The target is a fluoroacetyl-CoA-specific thioesterase-like domain-containing protein.

Target sequence: MKIGIKGDTSFTVTKEMLASQDGDDTLEVFSTPTMVLKIERTAALSVLPFMEEGYTMVGVKIDVQHTAATLEGMKVFVHTELIDISENGKFLTFKAEVSNEKGVIGTGTHVRAIVNKKRFMEKLRAAVSEG

Starting antibody Fv, with VH and VL each numbered sequentially: VH: EVQLVQSGAEVKKPGSSVKVSCKASGYTFNFGTIHWVRQAPGQGLEWIGEIYLFNGETNYNQKFKDRATLTVDKSTSTAYMELSSLRSEDTAVYYCARQTLDVVKGLPIIIWGQGTLVTVSS VL: DIQMTQSPSSVSASVGDRVTITCKASQGIRKGLAWYQQKPGKSPKLLIYAVGYKASGVPSRFSDSGSGTDFTLTISSLQPEDFATYFCQQLKSLPYTFGGGTKVEIK

The predicted pose of the binder on its target:
């Protein structure tokens, strides 16, 4: 796992990705929740080869600005880069830039934590059972 | 359908240079990574370097860093690999490959060009 | 550089046979490995990425396993179109080195 790992994806905006699909009387533009989802997926997939067996990642923080609108049928491009790894190796920080055919539409950062699948679920189940 | 089409075979003399082109059809060439890989006759694969299309950042196999140059012309959707100071051991098929991610399916997409034979002989 | 040792260098097999190819890294690469298929005169084709992530259109008879240094590609029931050379590639660190290849030949 090293700083500088890149993630790159693209897609065409579909009707299911529009803000109007999230509620009545909203604009027919590419939704912020979908942009956030695409950033998270791109970052996670970009580091997949470097994960140890039995480990996964969970989202910790996402801080994104959506600065321009995009219509259905336009292309969107997502770029992520791993820019920081915490001293204990647990937290990965990604920089993200999202663009459409006309320019940048979003920027931000995303933090993911590396967790052991078994141990995480054992702790969670134990905590819930004490209630 | 996305394709990478490479320039034709070349015969070169030792000490000269070759510039292999890799043209994309059917998509925007400002996204993903272009890798260059070679294969000498009857041999395995050797990674030469990569160019990140978003910002032009390059990484080279140290073996080639003084002789190889990777560039992109976005206006023509064409990547180039130039190899200088050619020797007979540089005789190989040179491939370009483009790597992106399909985050909907959770899979990588890697598309290879057809290869370009470069023969170095006196 | 991380060395990728691939074995066997060749195997003779019949249609229907189970074929196993191994790849060993000189240092730990976690799940940072890709498998490629190459037929004579053709460019390589991605089969499996990062252990278990099969590329689109790859038949179910292809699978892989491993983590760290020892990796295996398995073809559960060899078909006529599977006679090819197979390569592994490590994805952890520059340069992204390949194994020497395994040629799967008809017996």

All structures and binding effects described here are computed predictions, not experimental measurements.

The first mutant puts aspartate in place of VH Leu101 in CDR-H3. The leucine rests against target Gly7, Leu45 and Ser46, and its backbone hydrogen-bonds to target Asp8 and Thr9. After this substitution, the predicted affinity is lower. The aspartate cannot be placed reliably, perhaps because a charge is costly to bury beside target Leu45 and the acidic Asp8. The starting design remains the template, the best design so far.

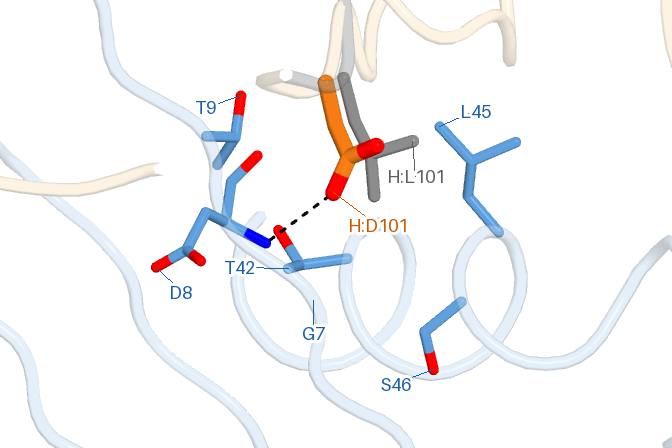
Aspartate (orange) in place of VH Leu101 (gray), with target residues including Asp8, Thr9 and Leu45 in blue. These views use one predicted model apiece and draw its polar contacts as dashes; the text counts only contacts that most of the models share.

Alanine goes in place of VL Gly32, a CDR-L1 residue that shares a backbone hydrogen bond with target Pro49. Were the binder to take on this substitution, the expected result would be improved binding. Alanine keeps the bond and adds contact with target Pro49 and Phe50, although VL Arg30 loses touch with target Met51. A methyl group probably fills a small space without displacing the backbone. This mutant becomes the template.

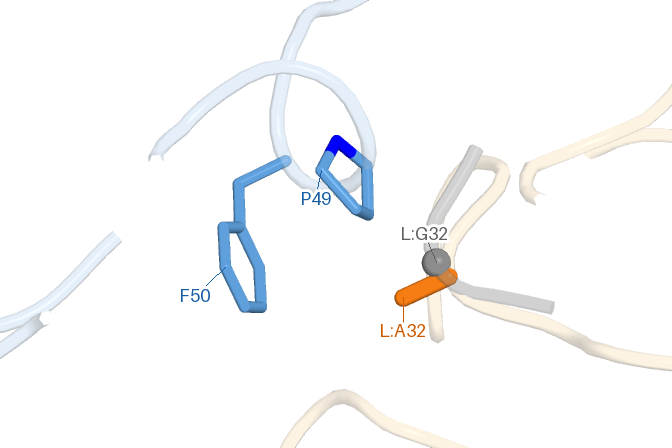
Alanine in place of VL Gly32, with target Pro49 and Phe50.

Next comes isoleucine in place of VH Thr100, which only grazes target Asp8 from CDR-H3. Predicted affinity for the target: worsened. Isoleucine is just as peripheral, while the backbone of VH Val103 loses its hydrogen bond to target Arg41. The loop may shift, but the contacts offer no firm explanation. The template keeps threonine.

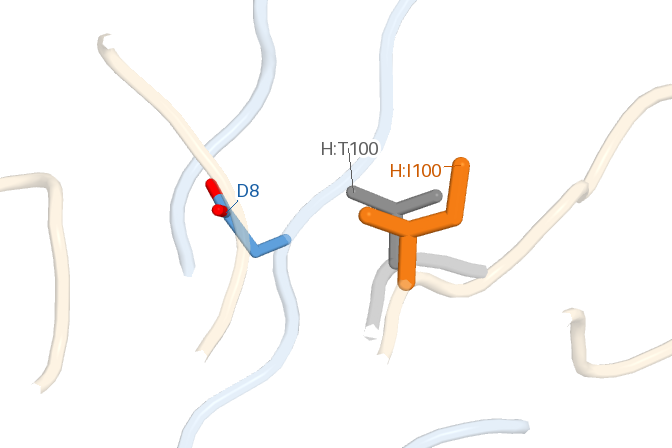
Isoleucine in place of VH Thr100, with target Asp8.

Further along CDR-H3, threonine goes in place of VH Pro108, which has no lasting contact with the target. In essence, this pushes predicted binding upward. Threonine makes no lasting contact either, so the contacts do not explain the gain. The bond from VH Val103 to target Arg41 disappears here too, suggesting that it is dispensable. VH Thr108 joins the template.

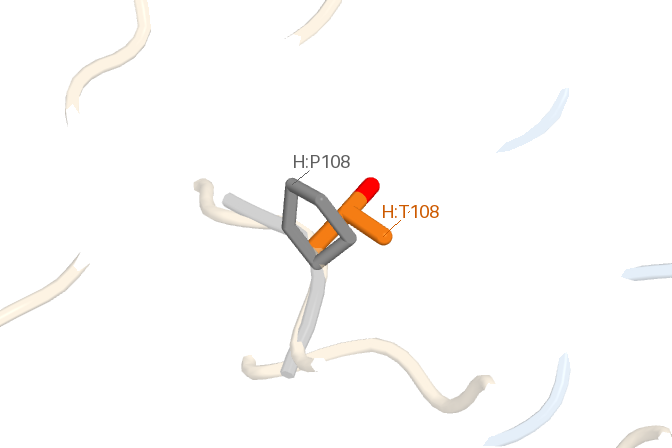
Threonine in place of VH Pro108, with no target residue near enough to show.

A double mutant carries lysine in place of VH Phe54 and tyrosine in place of VL Lys92. The phenylalanine, in CDR-H2, lies against target His79 and Glu97, while the old CDR-L3 lysine merely brushes target Phe50. Edited this way, the binder is predicted to bind more strongly. VH Lys54 keeps the His79 contact and forms a salt bridge with Glu97. VL Tyr92 settles against Phe50, which VL Ala32 no longer touches. Charge pairing and aromatic packing could each contribute, and both substitutions enter the template.

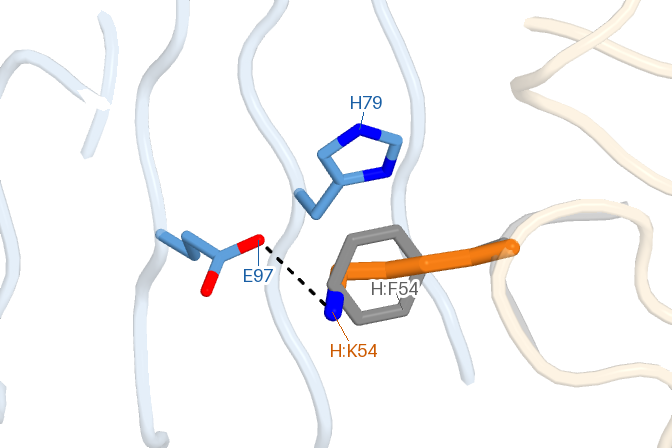
Lysine in place of VH Phe54, with target His79 and Glu97.

In CDR-L2, phenylalanine goes in place of VL Tyr53, which leans on target Leu48. After this substitution, the computed affinity is about the same. Phenylalanine makes the same contact, so the hydroxyl seems to add little. The template retains tyrosine.

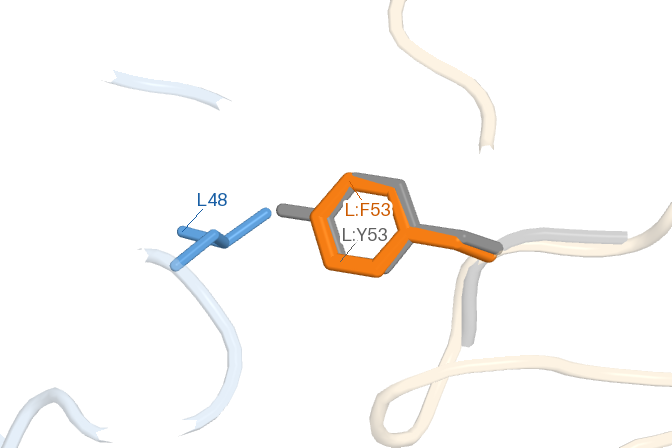
Phenylalanine in place of VL Tyr53, with target Leu48.

Another mutant has valine in place of both VH Thr100 and VH Leu101. The threonine skims target Asp8, and the leucine side chain meets target Gly7, Leu45 and Ser46. Were the binder to adopt both, the predicted result would be a large loss of binding. VH Val100 stays peripheral, and VH Val101 keeps the backbone bonds and the Leu45 contact but misses Gly7 and Ser46. New contacts from VH Val103 to target Lys38 and Leu45 do not compensate. Valine may be too short at VH position 101, though either substitution could be at fault. Neither is kept.

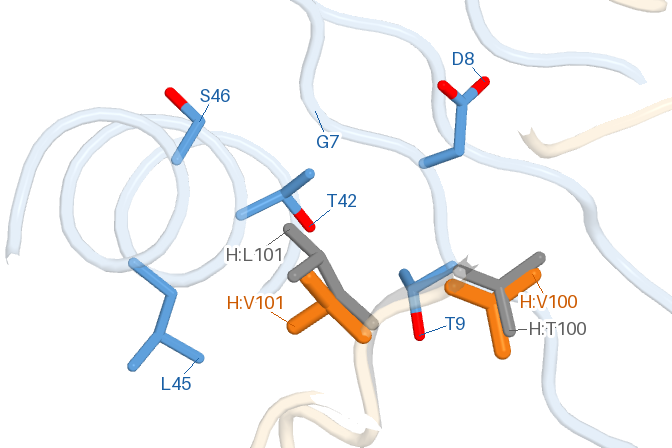
Valines in place of VH Thr100 and Leu101, with target residues including Gly7, Asp8, Leu45 and Ser46.

Serine is tried in place of VH Lys54, which touches target His79 and pairs with target Glu97. Modelled affinity for the target: reduced. Serine scarcely reaches His79 and forms no salt bridge, and nearby VH Tyr52 loses its packing and hydrogen bond with target Asp8. Lysine's length and charge probably help hold this loop against the target, and it stays in the template.

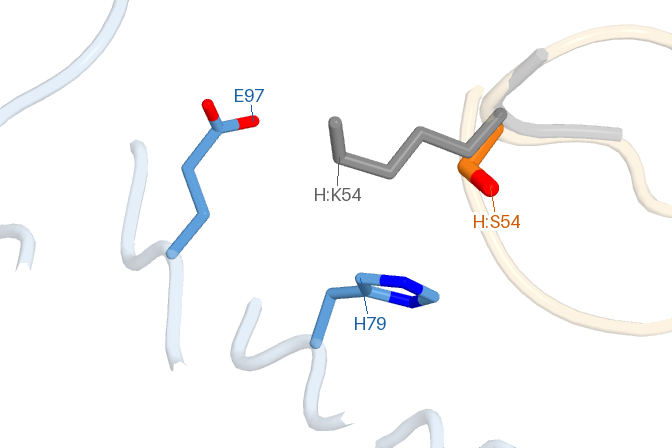
Serine in place of VH Lys54, with target His79 and Glu97.

Back in CDR-H3, aspartate goes in place of VH Val104, which makes only glancing contact with target Lys38. Put simply, this moves predicted binding upward. The aspartate forms salt bridges with target Lys38 and Arg41. The side chain that fared poorly at VH position 101 likely suits this spot because it faces positive charges on a helix. VH Asp104 is carried forward.

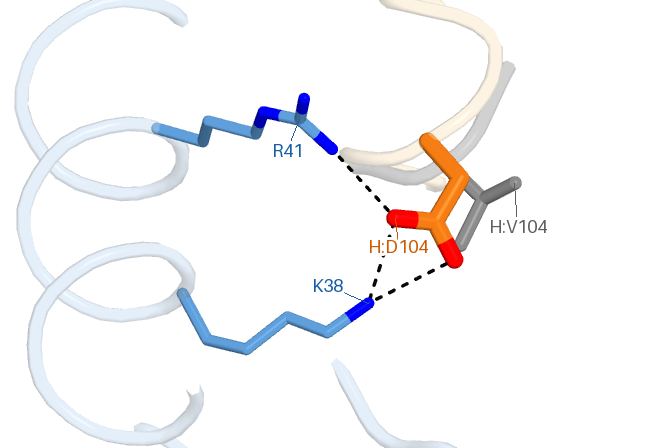
Aspartate in place of VH Val104, with target Lys38 and Arg41.

Isoleucine then goes in place of VL Ala32, which touches target Pro49 and bonds to its backbone. With this edit, the binder is expected to bind less strongly. Isoleucine contacts target Pro49 and Phe50, but both it and VL Lys31 lack the earlier backbone bonds to Pro49. VL Tyr49 also loses that proline, and VH Leu101 loses packing against target Asp8. The extra bulk probably props the backbones apart, so the template keeps alanine.

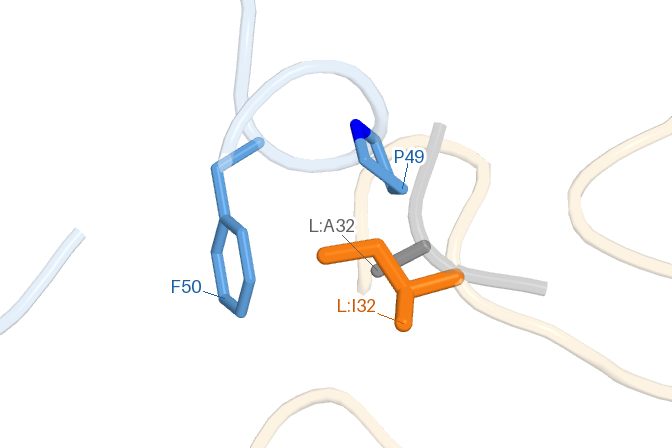
Isoleucine in place of VL Ala32, with target Pro49 and Phe50.

A CDR-H1 mutant combines histidine in place of VH Phe31 with asparagine in place of VH Gly32. The phenylalanine covers target Asp8, Thr9, Ser10 and Phe77, while the glycine just brushes Asp8. After these substitutions, the predicted affinity is much lower. VH His31 retains only Phe77, VH Asn32 finds no stable partner, and VH Lys54 slips off target His79. Reduced coverage of the target's strands is a plausible cause, but replacing glycine may also strain the loop. The template is unchanged.

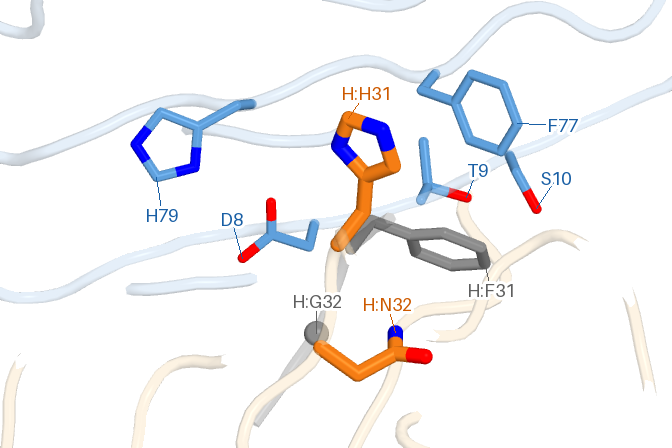
Histidine and asparagine in place of VH Phe31 and Gly32, with target Asp8, Thr9, Ser10, Phe77 and His79.

Phenylalanine in place of VH Lys54 is now paired with valine in place of VH Leu101. The lysine engages target His79 and Glu97, and the leucine lies against target Gly7, Asp8, Leu45 and Ser46. Were the binder to take on this pair, the modelled result would be a large drop in binding. Phenylalanine touches both of lysine's partners without a salt bridge, and valine keeps the backbone bonds but packs only against Leu45. VH Tyr52 loses its hydrogen bond to target Asp8, while VH Val103 gains contact with target Leu45. Lost charge pairing and thinner packing may both matter, and neither substitution is retained.

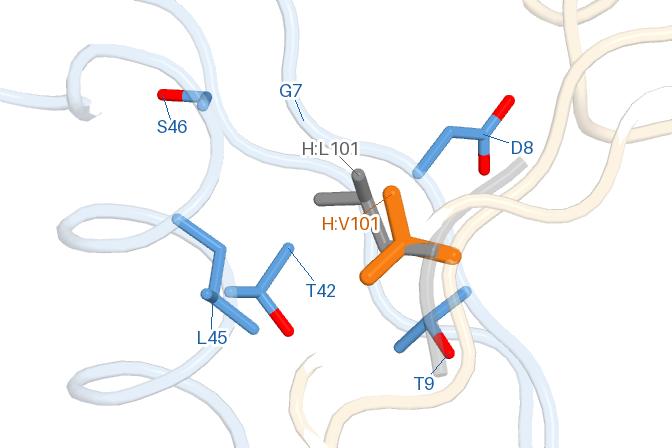
Valine in place of VH Leu101, with target residues including Gly7, Asp8, Leu45 and Ser46.

The next mutant has arginine in place of VH Phe31 and phenylalanine in place of VH Lys54. The old ring spans target Asp8 to Ser10 and Phe77, and the lysine meets target His79 and Glu97. Computed affinity for the target: weakened. VH Arg31 touches target Asp8 and Phe77, pairs with Glu97 and hydrogen-bonds to Ser99, but leaves Thr9 and Ser10. VH Phe54 rests on target His79 and Glu97, while VH Tyr52 loses its hold on target Asp8 and His79. The new polar contacts apparently cannot repay these losses, though the blame cannot be divided between the substitutions. The template stands.

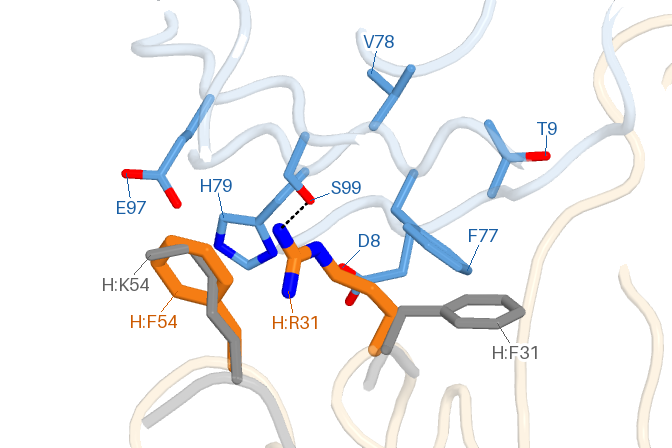
Arginine and phenylalanine in place of VH Phe31 and Lys54, with target residues including Asp8, Phe77, His79, Glu97 and Ser99.

Isoleucine goes in place of VH Gly106, a CDR-H3 residue in faint contact with target Leu45. Basically, this pushes predicted binding downward. The contact remains faint and does not account for the result, although the loop may need glycine's flexibility. The template keeps glycine.

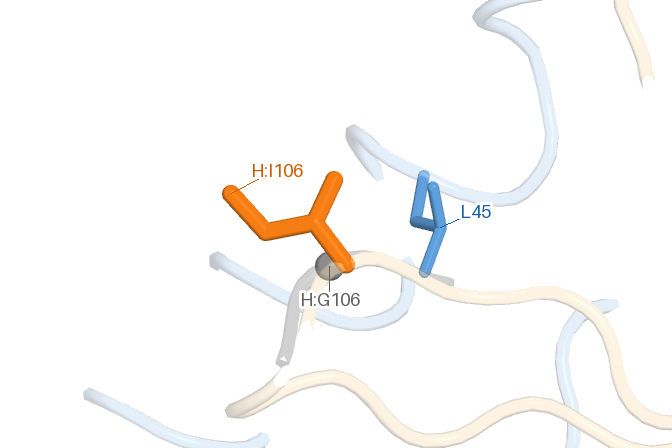
Isoleucine in place of VH Gly106, with target Leu45.

Glycine in place of VH Lys54 is combined with tyrosine in place of VL Arg30. The lysine contacts target His79 and Glu97. The CDR-L1 arginine lies along target Phe50 and Glu52, bonding to the backbone of the former and forming a salt bridge with the latter. So edited, the binder is predicted to bind less strongly. Glycine makes no persistent contact, tyrosine keeps arginine's packing without its polar bonds, and VH Tyr52 again loses target Asp8 and His79. Either missing salt bridge could contribute, and both substitutions are set aside.

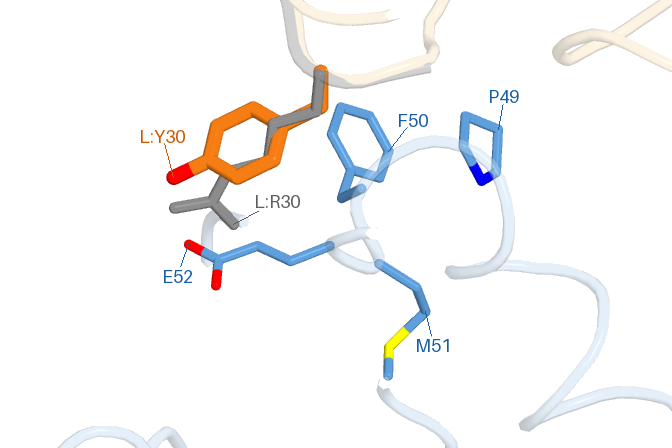
Tyrosine in place of VL Arg30, with target Pro49, Phe50, Met51 and Glu52.

The best design of the series carries VH Lys54, Asp104 and Thr108 together with VL Ala32 and Tyr92, and it is predicted to bind far better than the start.

Its sequence: VH: EVQLVQSGAEVKKPGSSVKVSCKASGYTFNFGTIHWVRQAPGQGLEWIGEIYLKNGETNYNQKFKDRATLTVDKSTSTAYMELSSLRSEDTAVYYCARQTLDVDKGLTIIIWGQGTLVTVSS VL: DIQMTQSPSSVSASVGDRVTITCKASQGIRKALAWYQQKPGKSPKLLIYAVGYKASGVPSRFSDSGSGTDFTLTISSLQPEDFATYFCQQLYSLPYTFGGGTKVEIK

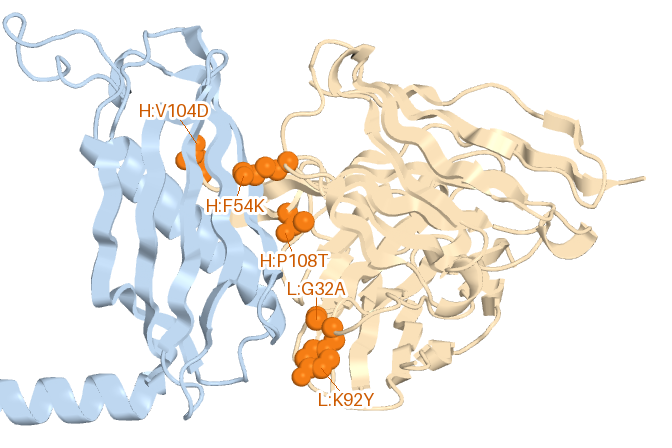
The whole final complex, with the target pale blue, the binder pale orange and side chains that differ from the start as orange spheres.

Against this target, the predictions favor a well-packed center flanked by complementary charges. At the center, they prefer phenylalanine at VH 31, lying across the target's strands, and leucine at VH 101, reaching the target's helix while its backbone bonds to Asp8 and Thr9. VH Tyr52 adds hydrogen bonds to target Asp8 and His79. Around these, the favored design sets VH Lys54 against target Glu97, VH Asp104 against target Lys38 and Arg41, and VL Arg30 against target Glu52.

Along target Leu48 to Phe50, the predictions favor a small alanine at VL 32 that preserves the backbone bonds, and they accept either tyrosine or phenylalanine at VL 53. Tyrosine at VL 92 is supported only as part of a pair. They also prefer VH Thr100, Gly106 and Thr108, although these hardly meet the target. They discourage a negative charge at VH 101, bulk at VL 32 or VH 106, and a short side chain at VH 54. On the evidence of double mutants alone, shortening VH Leu101 to valine and replacing VH Phe31 are also best avoided.